User: The target, a PTS EIIA type-2 domain-containing protein from Bacillaceae, has a loop histidine among the hydrophobic residues of its binding site. What makes an 88-residue minibinder suit that surface?

Target sequence: MDHLLFDASFVYLNQSIHTKKELLTALGTLMEASRCATSGYTQALLEREKDHPTGIPFQPTGVAIPHSNEAFIVKSKISLVTLRRPIYYEQMGTTNVFIPVSIIFLLGIKNDHAARKTVLTLLEKIQDHHFLSTIRSFSSPYEASRYLNKHVQNL

Starting binder: MSRSKEELMEELEELYRRFRREYRRRRRRGGGDDEDDEEFFETKAREFMSLYDRIMRYLGDDEEFARRARRIIGGIFALLILYQLERQ

A model of the two together, with the target as the first chain:
């Protein structure tokens, strides 16, 4: 029986967050305060995104997939944030190319078999504009997390 | 069926095979913060995003091509991310 990676307490919908640094700091401190990650995780997230940007120019909106060293992770969680207005992220595989992002999946996970399967499914799904539109339509973190556990984790 | 779509698909599949091979080779070495490995994956991410931009022109009007491409694209993204999860 697989661990539930999508938890309503890690889902934040229609947020008014204005910078990448503010966003990653909020998400990292949530993982630390909930004891899902050890201290230092927030700083590691910030450094990793700076060094290896995760913005991807999907439609209808760019998506970011921040992550860090799995050694920080105590209990795997994937956080979802949707933004009322997009923020700019540096595009993966580029230098100084910035894209508007309004959906963020923080991969606070250990790299085990279940995580690899989930990551693969998520990365296939986020390429589908219908999937992203559905994610943007949720107003309940509970419904969003249930949807993600069902369609991404197959639970 | 367009030759340029077939050529892009073949290029994408070859890139995926190369990523898988190098990811496995890297895991056999125990993974880590080797600067050569970091430069390798950064170079591969750049190659992938360039190819990705070329492929996106075809996704909207060919559902079969799009479905095949998304699966492979998702696989390449996954390898890039899984490498970073293991990296110190």
């Amino acid at each position: 029986m697989d661990h539930l990676l999508f938890d309503a307490s890690f889902v934040y919908l229609n947020q008014s967050i204005h910078t990448k640094k503010e966003l990653l700091t909020a998400l990292g401190t949530l993982m630390e305060a909930s004891r899902c990650a050890t201290s230092g995780y927030t700083q590691a997230l910030l450094e990793r995104e700076k060094d290896h940007p995760t913005g991807i120019p999907f439609q209808p909106t760019g998506v970011a997939i921040p992550h860090s060293n799995e050694a920080f992770i105590v209990k795997s969680k994937i956080s979802l944030v949707t933004l009322r207005r997009p923020i700019y992220y540096e595009q993966m595989g580029t230098t100084n190319v910035f894209i508007p992002v309004s959906i963020i999946f923080l991969l606070g996970i250990k790299n085990d078999h279940a995580a690899r399967k989930t990551v693969l499914t998520l990365l296939e799904k986020i390429q589908d504009h219908h999937f992203l539109s559905t994610i943007r339509s949720f107003s309940s973190p509970y419904e969003a997390s249930r949807y993600l556990n069902k369609h991404v984790q197959n639970l | 069926m367009s030759r340029s779509k077939e050529e892009l698909m073949e290029e994408l599949e070859e890139l995926y095979r190369r990523f898988r091979r190098e990811y496995r080779r890297r895991r056999r070495r125990g993974g880590g913060d080797d600067e050569d490995d970091e430069e390798f994956f950064e170079t591969k991410a750049r190659e992938f995003m360039s190819l990705y931009d070329r492929i996106m022109r075809y996704l909207g009007d060919d559902e079969e091509f799009a479905r095949r491409a998304r699966r492979i694209i998702g696989g390449i993204f996954a390898l890039l991310i899984l490498y970073q999860l293991e990296r110190q």

Expert: Each round compares a variant with the parent, the best design so far. All structures and changes in binding are computed, and none is confirmed by measurement.

User: Might the Glu42 to His variant be expected to bind more poorly?

Expert: No; predicted binding is similar. Glu42, in the binder's second helix, only grazes target Asp51 and His52. Histidine rests against His52, apparently adding too little to replace the parent.

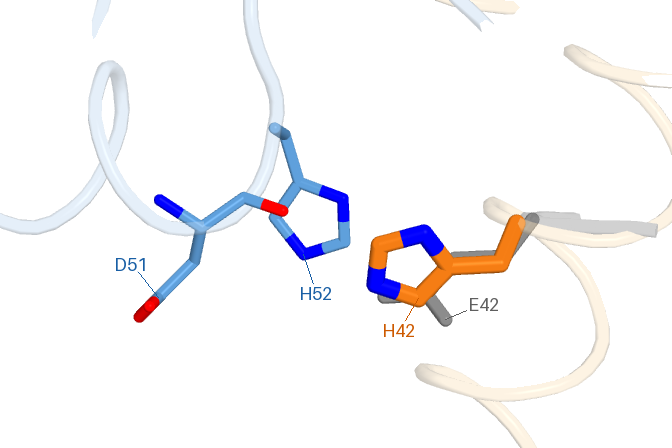
Glu42 to His near Asp51 and His52, with the old side chain gray, the new one orange and target residues blue. The close-ups each come from a single predicted structure, whose polar contacts are dashed; the text goes by what most predictions agree on, which may be fewer bonds.

User: Should I expect Ile73 to Leu to leave binding intact, or change it?

Expert: Change it, for the worse, in the prediction. Ile73, in the third helix, packs against target Gln127, which leucine scarcely reaches. Binder Ile81 and Gln84 also lose packing, so the different branching may unsettle the helix. Ile73 stays.

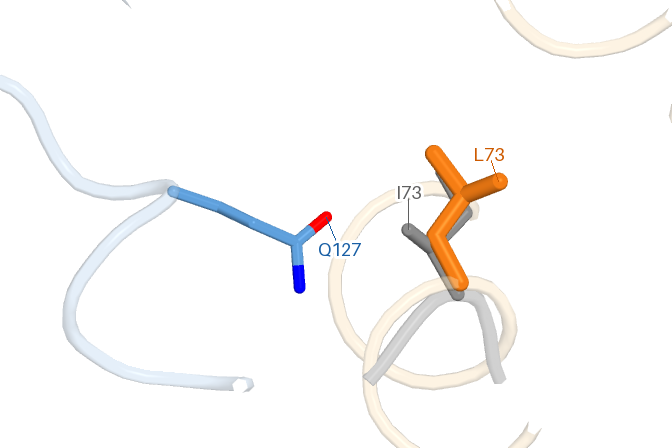
Ile73 to Leu beside target Gln127.

User: Can you tell me whether Ala45 to Ile damages the interface?

Expert: No, predicted binding holds. Ala45, in the second helix, just brushes target Gly93. Isoleucine reaches target Met92, but packing on His52, Gln91 and Leu107 is lost elsewhere, perhaps cancelling the gain. The parent stands.

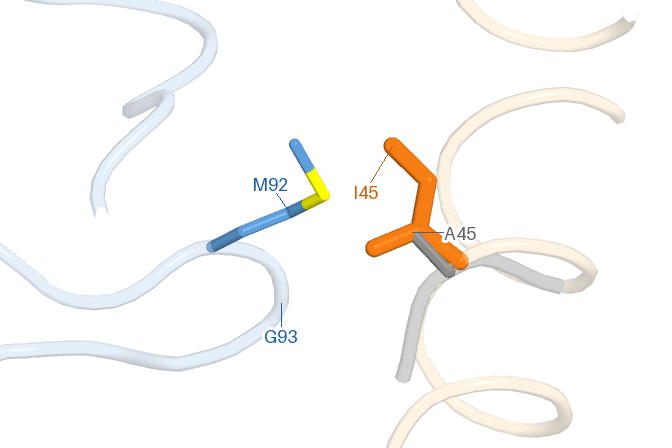
Ala45 to Ile near target Met92 and Gly93.

User: Give a verdict on Arg87 to Ser: tighter, looser, or the same?

Expert: The same, as modelled. This residue in the binder's tail hydrogen-bonds through its backbone to target Arg48 and Asn69, as serine also does. Removing a positive charge near Arg48 brings no evident benefit, so Arg87 remains.

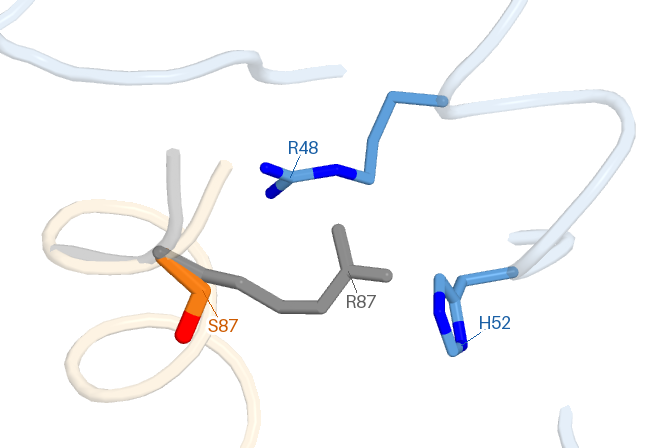
Arg87 to Ser with target Arg48 and His52.

User: Should Leu85 to Phe go into affinity maturation?

Expert: No; it is predicted to undermine binding. Leu85, late in the third helix, lies against target His67, Ile109 and Asn111, with a backbone bond to Glu70. Phenylalanine keeps these and adds Leu107, but binder Glu86 loses its packing on Asn111. The ring may crowd this corner.

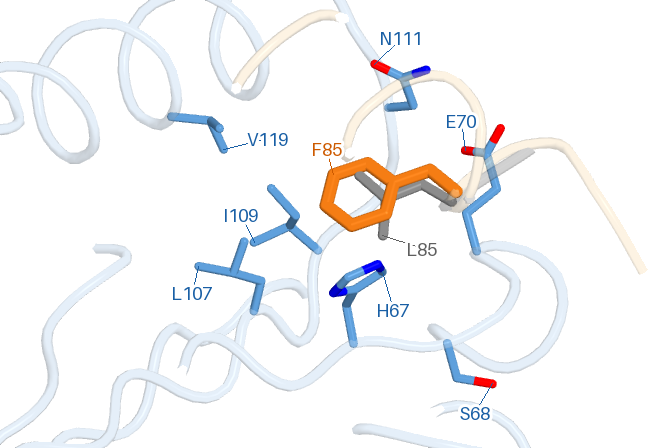
Leu85 to Phe among target His67, Leu107, Ile109 and Asn111.

User: In which direction do Glu42 to Lys and Gln84 to Asp together push binding?

Expert: Upward, by prediction, and this pair becomes the parent. Lys42, like glutamate, hardly touches target Asp51 and His52. Gln84, in the third helix, hydrogen-bonds to target Arg48 and packs against it, His52 and His67. Aspartate keeps that packing, forms a salt bridge with Arg48 and hydrogen-bonds to both histidines. A carboxylate plausibly suits this cluster of donors, though neither substitution is tested alone.

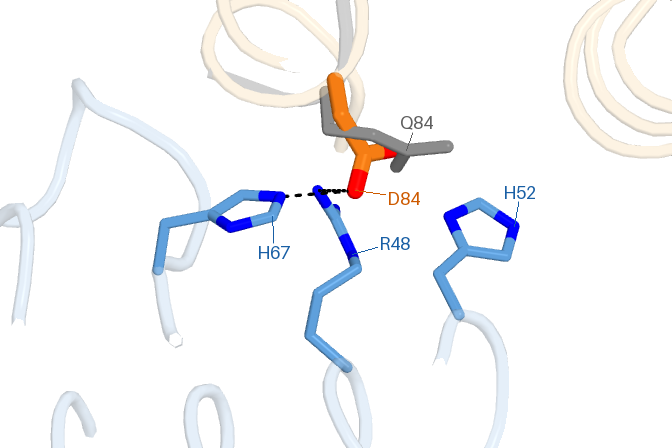
Gln84 to Asp among target Arg48, His52 and His67.

User: Might Ile73 to Leu with Glu86 to Thr be expected to bind more poorly?

Expert: No; computed binding is similar, and the parent is kept. Leucine again withdraws from target Gln127. Threonine, at the third helix's end, still packs on target Asn111, giving up glutamate's hydrogen bond there but avoiding the like charge of Glu70. That relief, or new packing on target Met92 and Ile56, may offset the leucine.

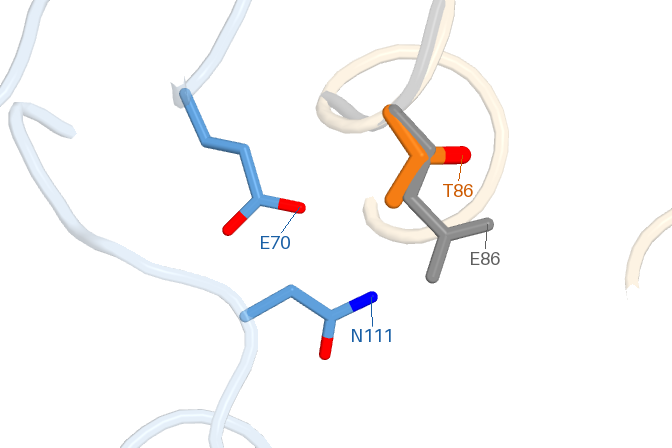
Glu86 to Thr near target Glu70 and Asn111.

User: Would Arg70 to Lys leave binding intact, or change it?

Expert: Leave it intact, the model suggests. Both third-helix residues are long and positive, pack on target Gln127 and make a backbone hydrogen bond with it. Lysine adds a bond to that residue's backbone without evident gain, so Arg70 stays.

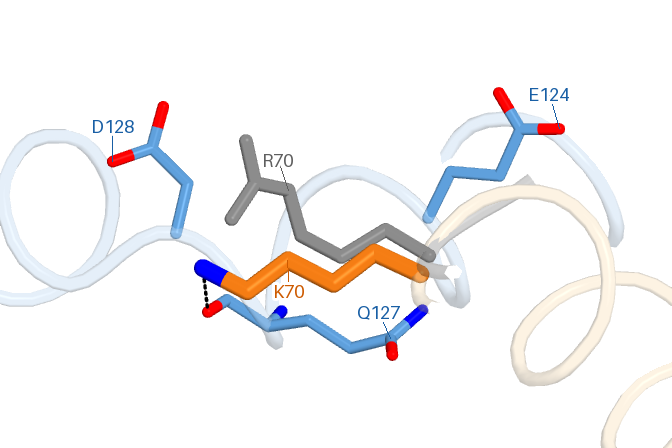
Arg70 to Lys near target Glu124, Gln127 and Asp128.

User: Does Ile81 to Glu damage the interface?

Expert: Yes, predicted binding suffers greatly. Ile81 projects from the third helix onto target Ile65. Glutamate keeps that contact and hydrogen-bonds to target His67, while binder Leu82 loses hold of Asn111. Burying a charge in such oily surroundings probably costs more than the new bond repays.

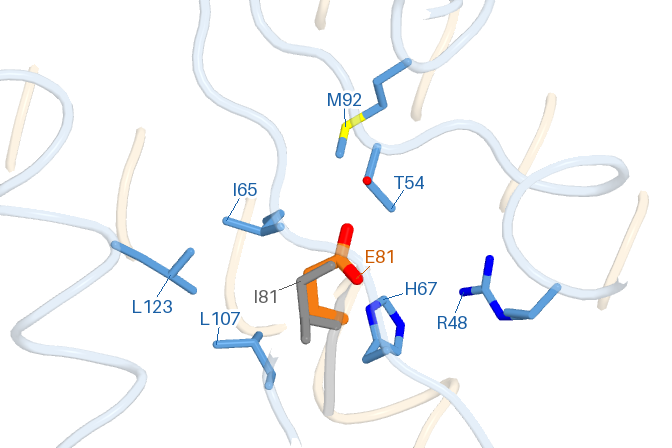
Ile81 to Glu among target Ile65, His67, Leu107 and Leu123.

User: What is the verdict on Phe41 to Leu with Phe77 to Trp?

Expert: The same predicted binding, so neither is adopted. In the second helix, Leu41 packs on target His52 as phenylalanine does. Phe77, in the third, meets target Ile56, Phe58, Met92 and Leu123, and tryptophan adds Ile65 and Ile126. However, binder Asp84 loses contact with His52 and its backbone bond to Arg48, possibly balancing the extra burial.

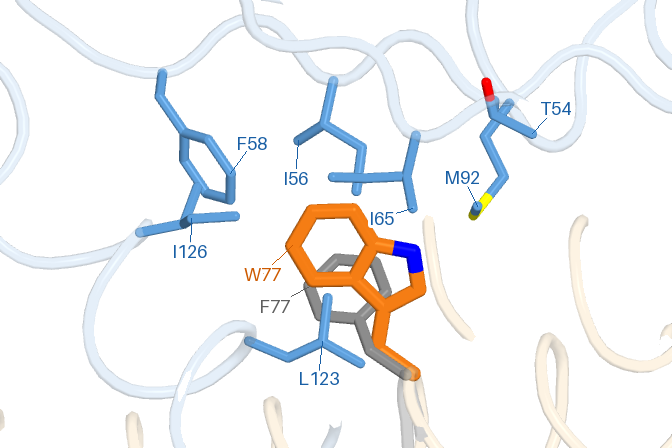
Phe77 to Trp among target Ile56, Phe58, Ile65, Met92, Leu123 and Ile126.

User: Should Asp84 to Asn with Gln88 to Trp be carried forward?

Expert: No; the pair is expected to weaken binding. Neutral asparagine keeps the hydrogen bond to target His67 but loses the one to His52 and the Arg48 salt bridge. At the binder's tip, tryptophan trades glutamine's backbone bond to Arg48 for packing on target Asn69. This fits a role for the negative charge, though either substitution could be responsible.

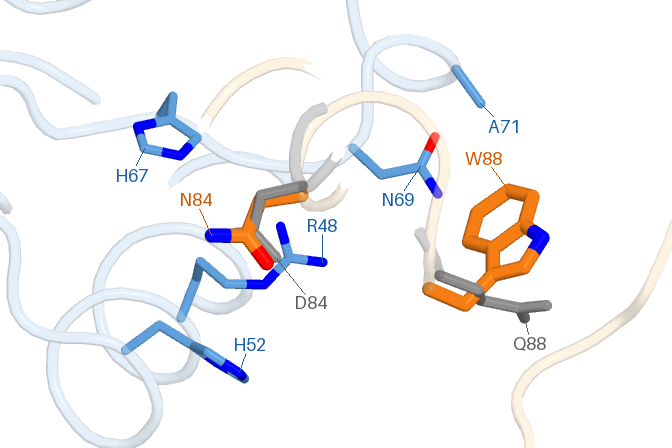
Asp84 to Asn and Gln88 to Trp near target Arg48, His52, His67 and Asn69.

User: Which way does Ile81 to Asn push binding?

Expert: Steeply downward, as computed. Asparagine touches target His67 as well as isoleucine's partner, Ile65, yet fares badly without any charge. Together with the glutamate result, this suggests that polarity itself is unwelcome here. Ile81 is retained.

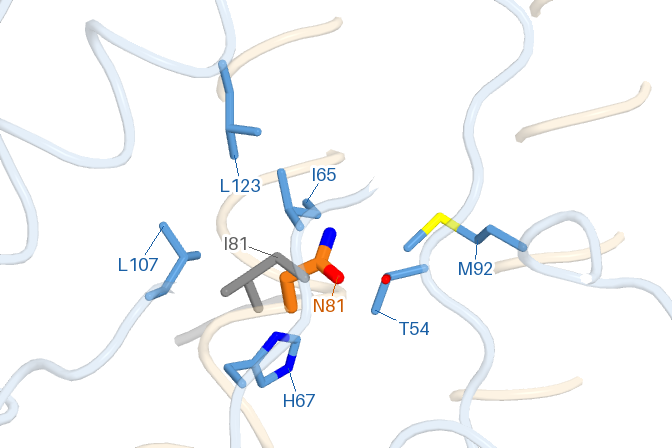
Ile81 to Asn among target Ile65, His67, Leu107 and Leu123.

User: Might the Gly74 to Asp variant bind more poorly?

Expert: Yes, far poorer binding is expected. Gly74, in the third helix, skims target Leu120, Leu123, Glu124 and Gln127. Aspartate hydrogen-bonds to Gln127 but presses against negatively charged Glu124, and binder Arg70 and Ile73 lose their hold on Gln127. Both bulk and repulsion may contribute.

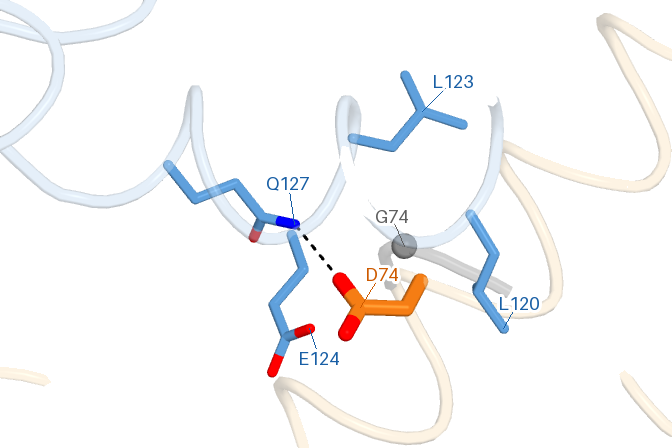
Gly74 to Asp facing target Leu120, Leu123, Glu124 and Gln127.

User: Should I expect Gly74 to Gln with Ala78 to Val to change binding?

Expert: Yes, much for the worse in the prediction. In the parent these small residues lie a helical turn apart, with Ala78 against target Leu120. The variant yields no reliable bound arrangement, so its contacts are unknown. Enlarging either could hold the helices apart, and both are discarded.

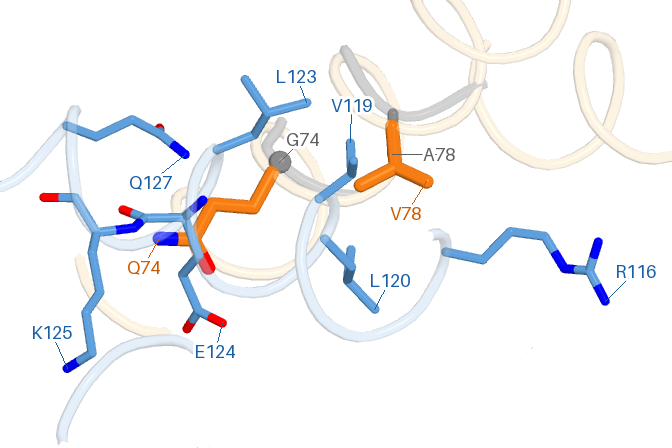
Gly74 to Gln and Ala78 to Val, laid onto the parent's pose near target Leu120, Leu123, Glu124 and Gln127.

User: Would Ala78 to Ile alone damage the interface?

Expert: Yes, modelled binding suffers severely. Again the complex cannot be placed with confidence. Isoleucine is hydrophobic like target Leu120, so I infer that the trouble is shape: there seems to be room for alanine's methyl group and little more.

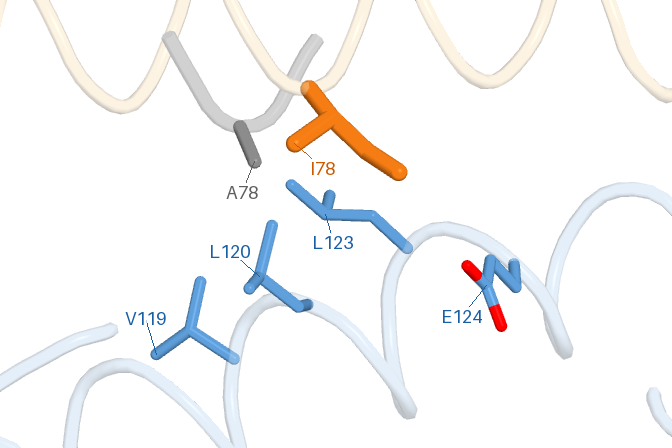
Ala78 to Ile near target Val119, Leu120, Leu123 and Glu124.

User: And Phe77 to Leu: tighter, looser, or the same?

Expert: Tighter, by prediction, making it the new parent. Leucine keeps target Ile56, Met92 and Leu123 but gives up Phe58, while binder Phe48 gains packing on Met92. A smaller hydrophobic residue may settle more comfortably, though the contacts alone do not explain the gain.

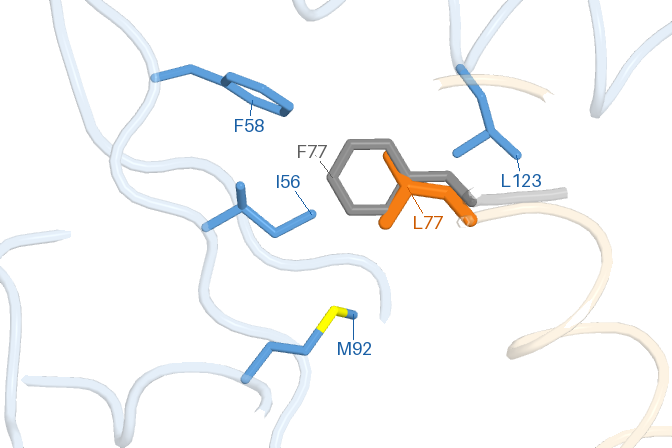
Phe77 to Leu among target Ile56, Phe58, Met92 and Leu123.

User: Which design is best overall?

Expert: The one carrying Glu42 to Lys, Phe77 to Leu and Gln84 to Asp. It is predicted to bind far better than the start, with a confidently modelled interface.

Final binder: MSRSKEELMEELEELYRRFRREYRRRRRRGGGDDEDDEEFFKTKAREFMSLYDRIMRYLGDDEEFARRARRIIGGILALLILYDLERQ

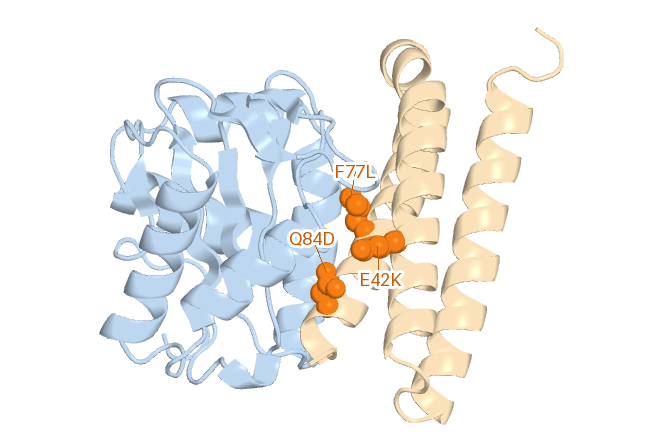
The final complex, with the target pale blue, the binder pale orange and the substituted side chains as orange spheres.

User: What does this target want from a binder?

Expert: The predictions favor an interface carried by the binder's third helix, with small Gly74 and Ala78 facing the target helix around Leu120. They favor hydrophobic Leu77 against target Ile56, Met92 and Leu123, Ile81 against Ile65, and Leu85 against Ile109. Aspartate at 84 appears to suit target Arg48, His52 and His67, although its benefit is seen only alongside Lys42. Isoleucine is the safer choice at 73, while binder positions 42, 45, 70 and 87 tolerate the alternatives tried.

They argue against enlarging 74 or 78, placing a polar residue at 81, or putting phenylalanine at 85. Extra contacts alone do not promise better predicted binding; size and polarity have to suit the spot.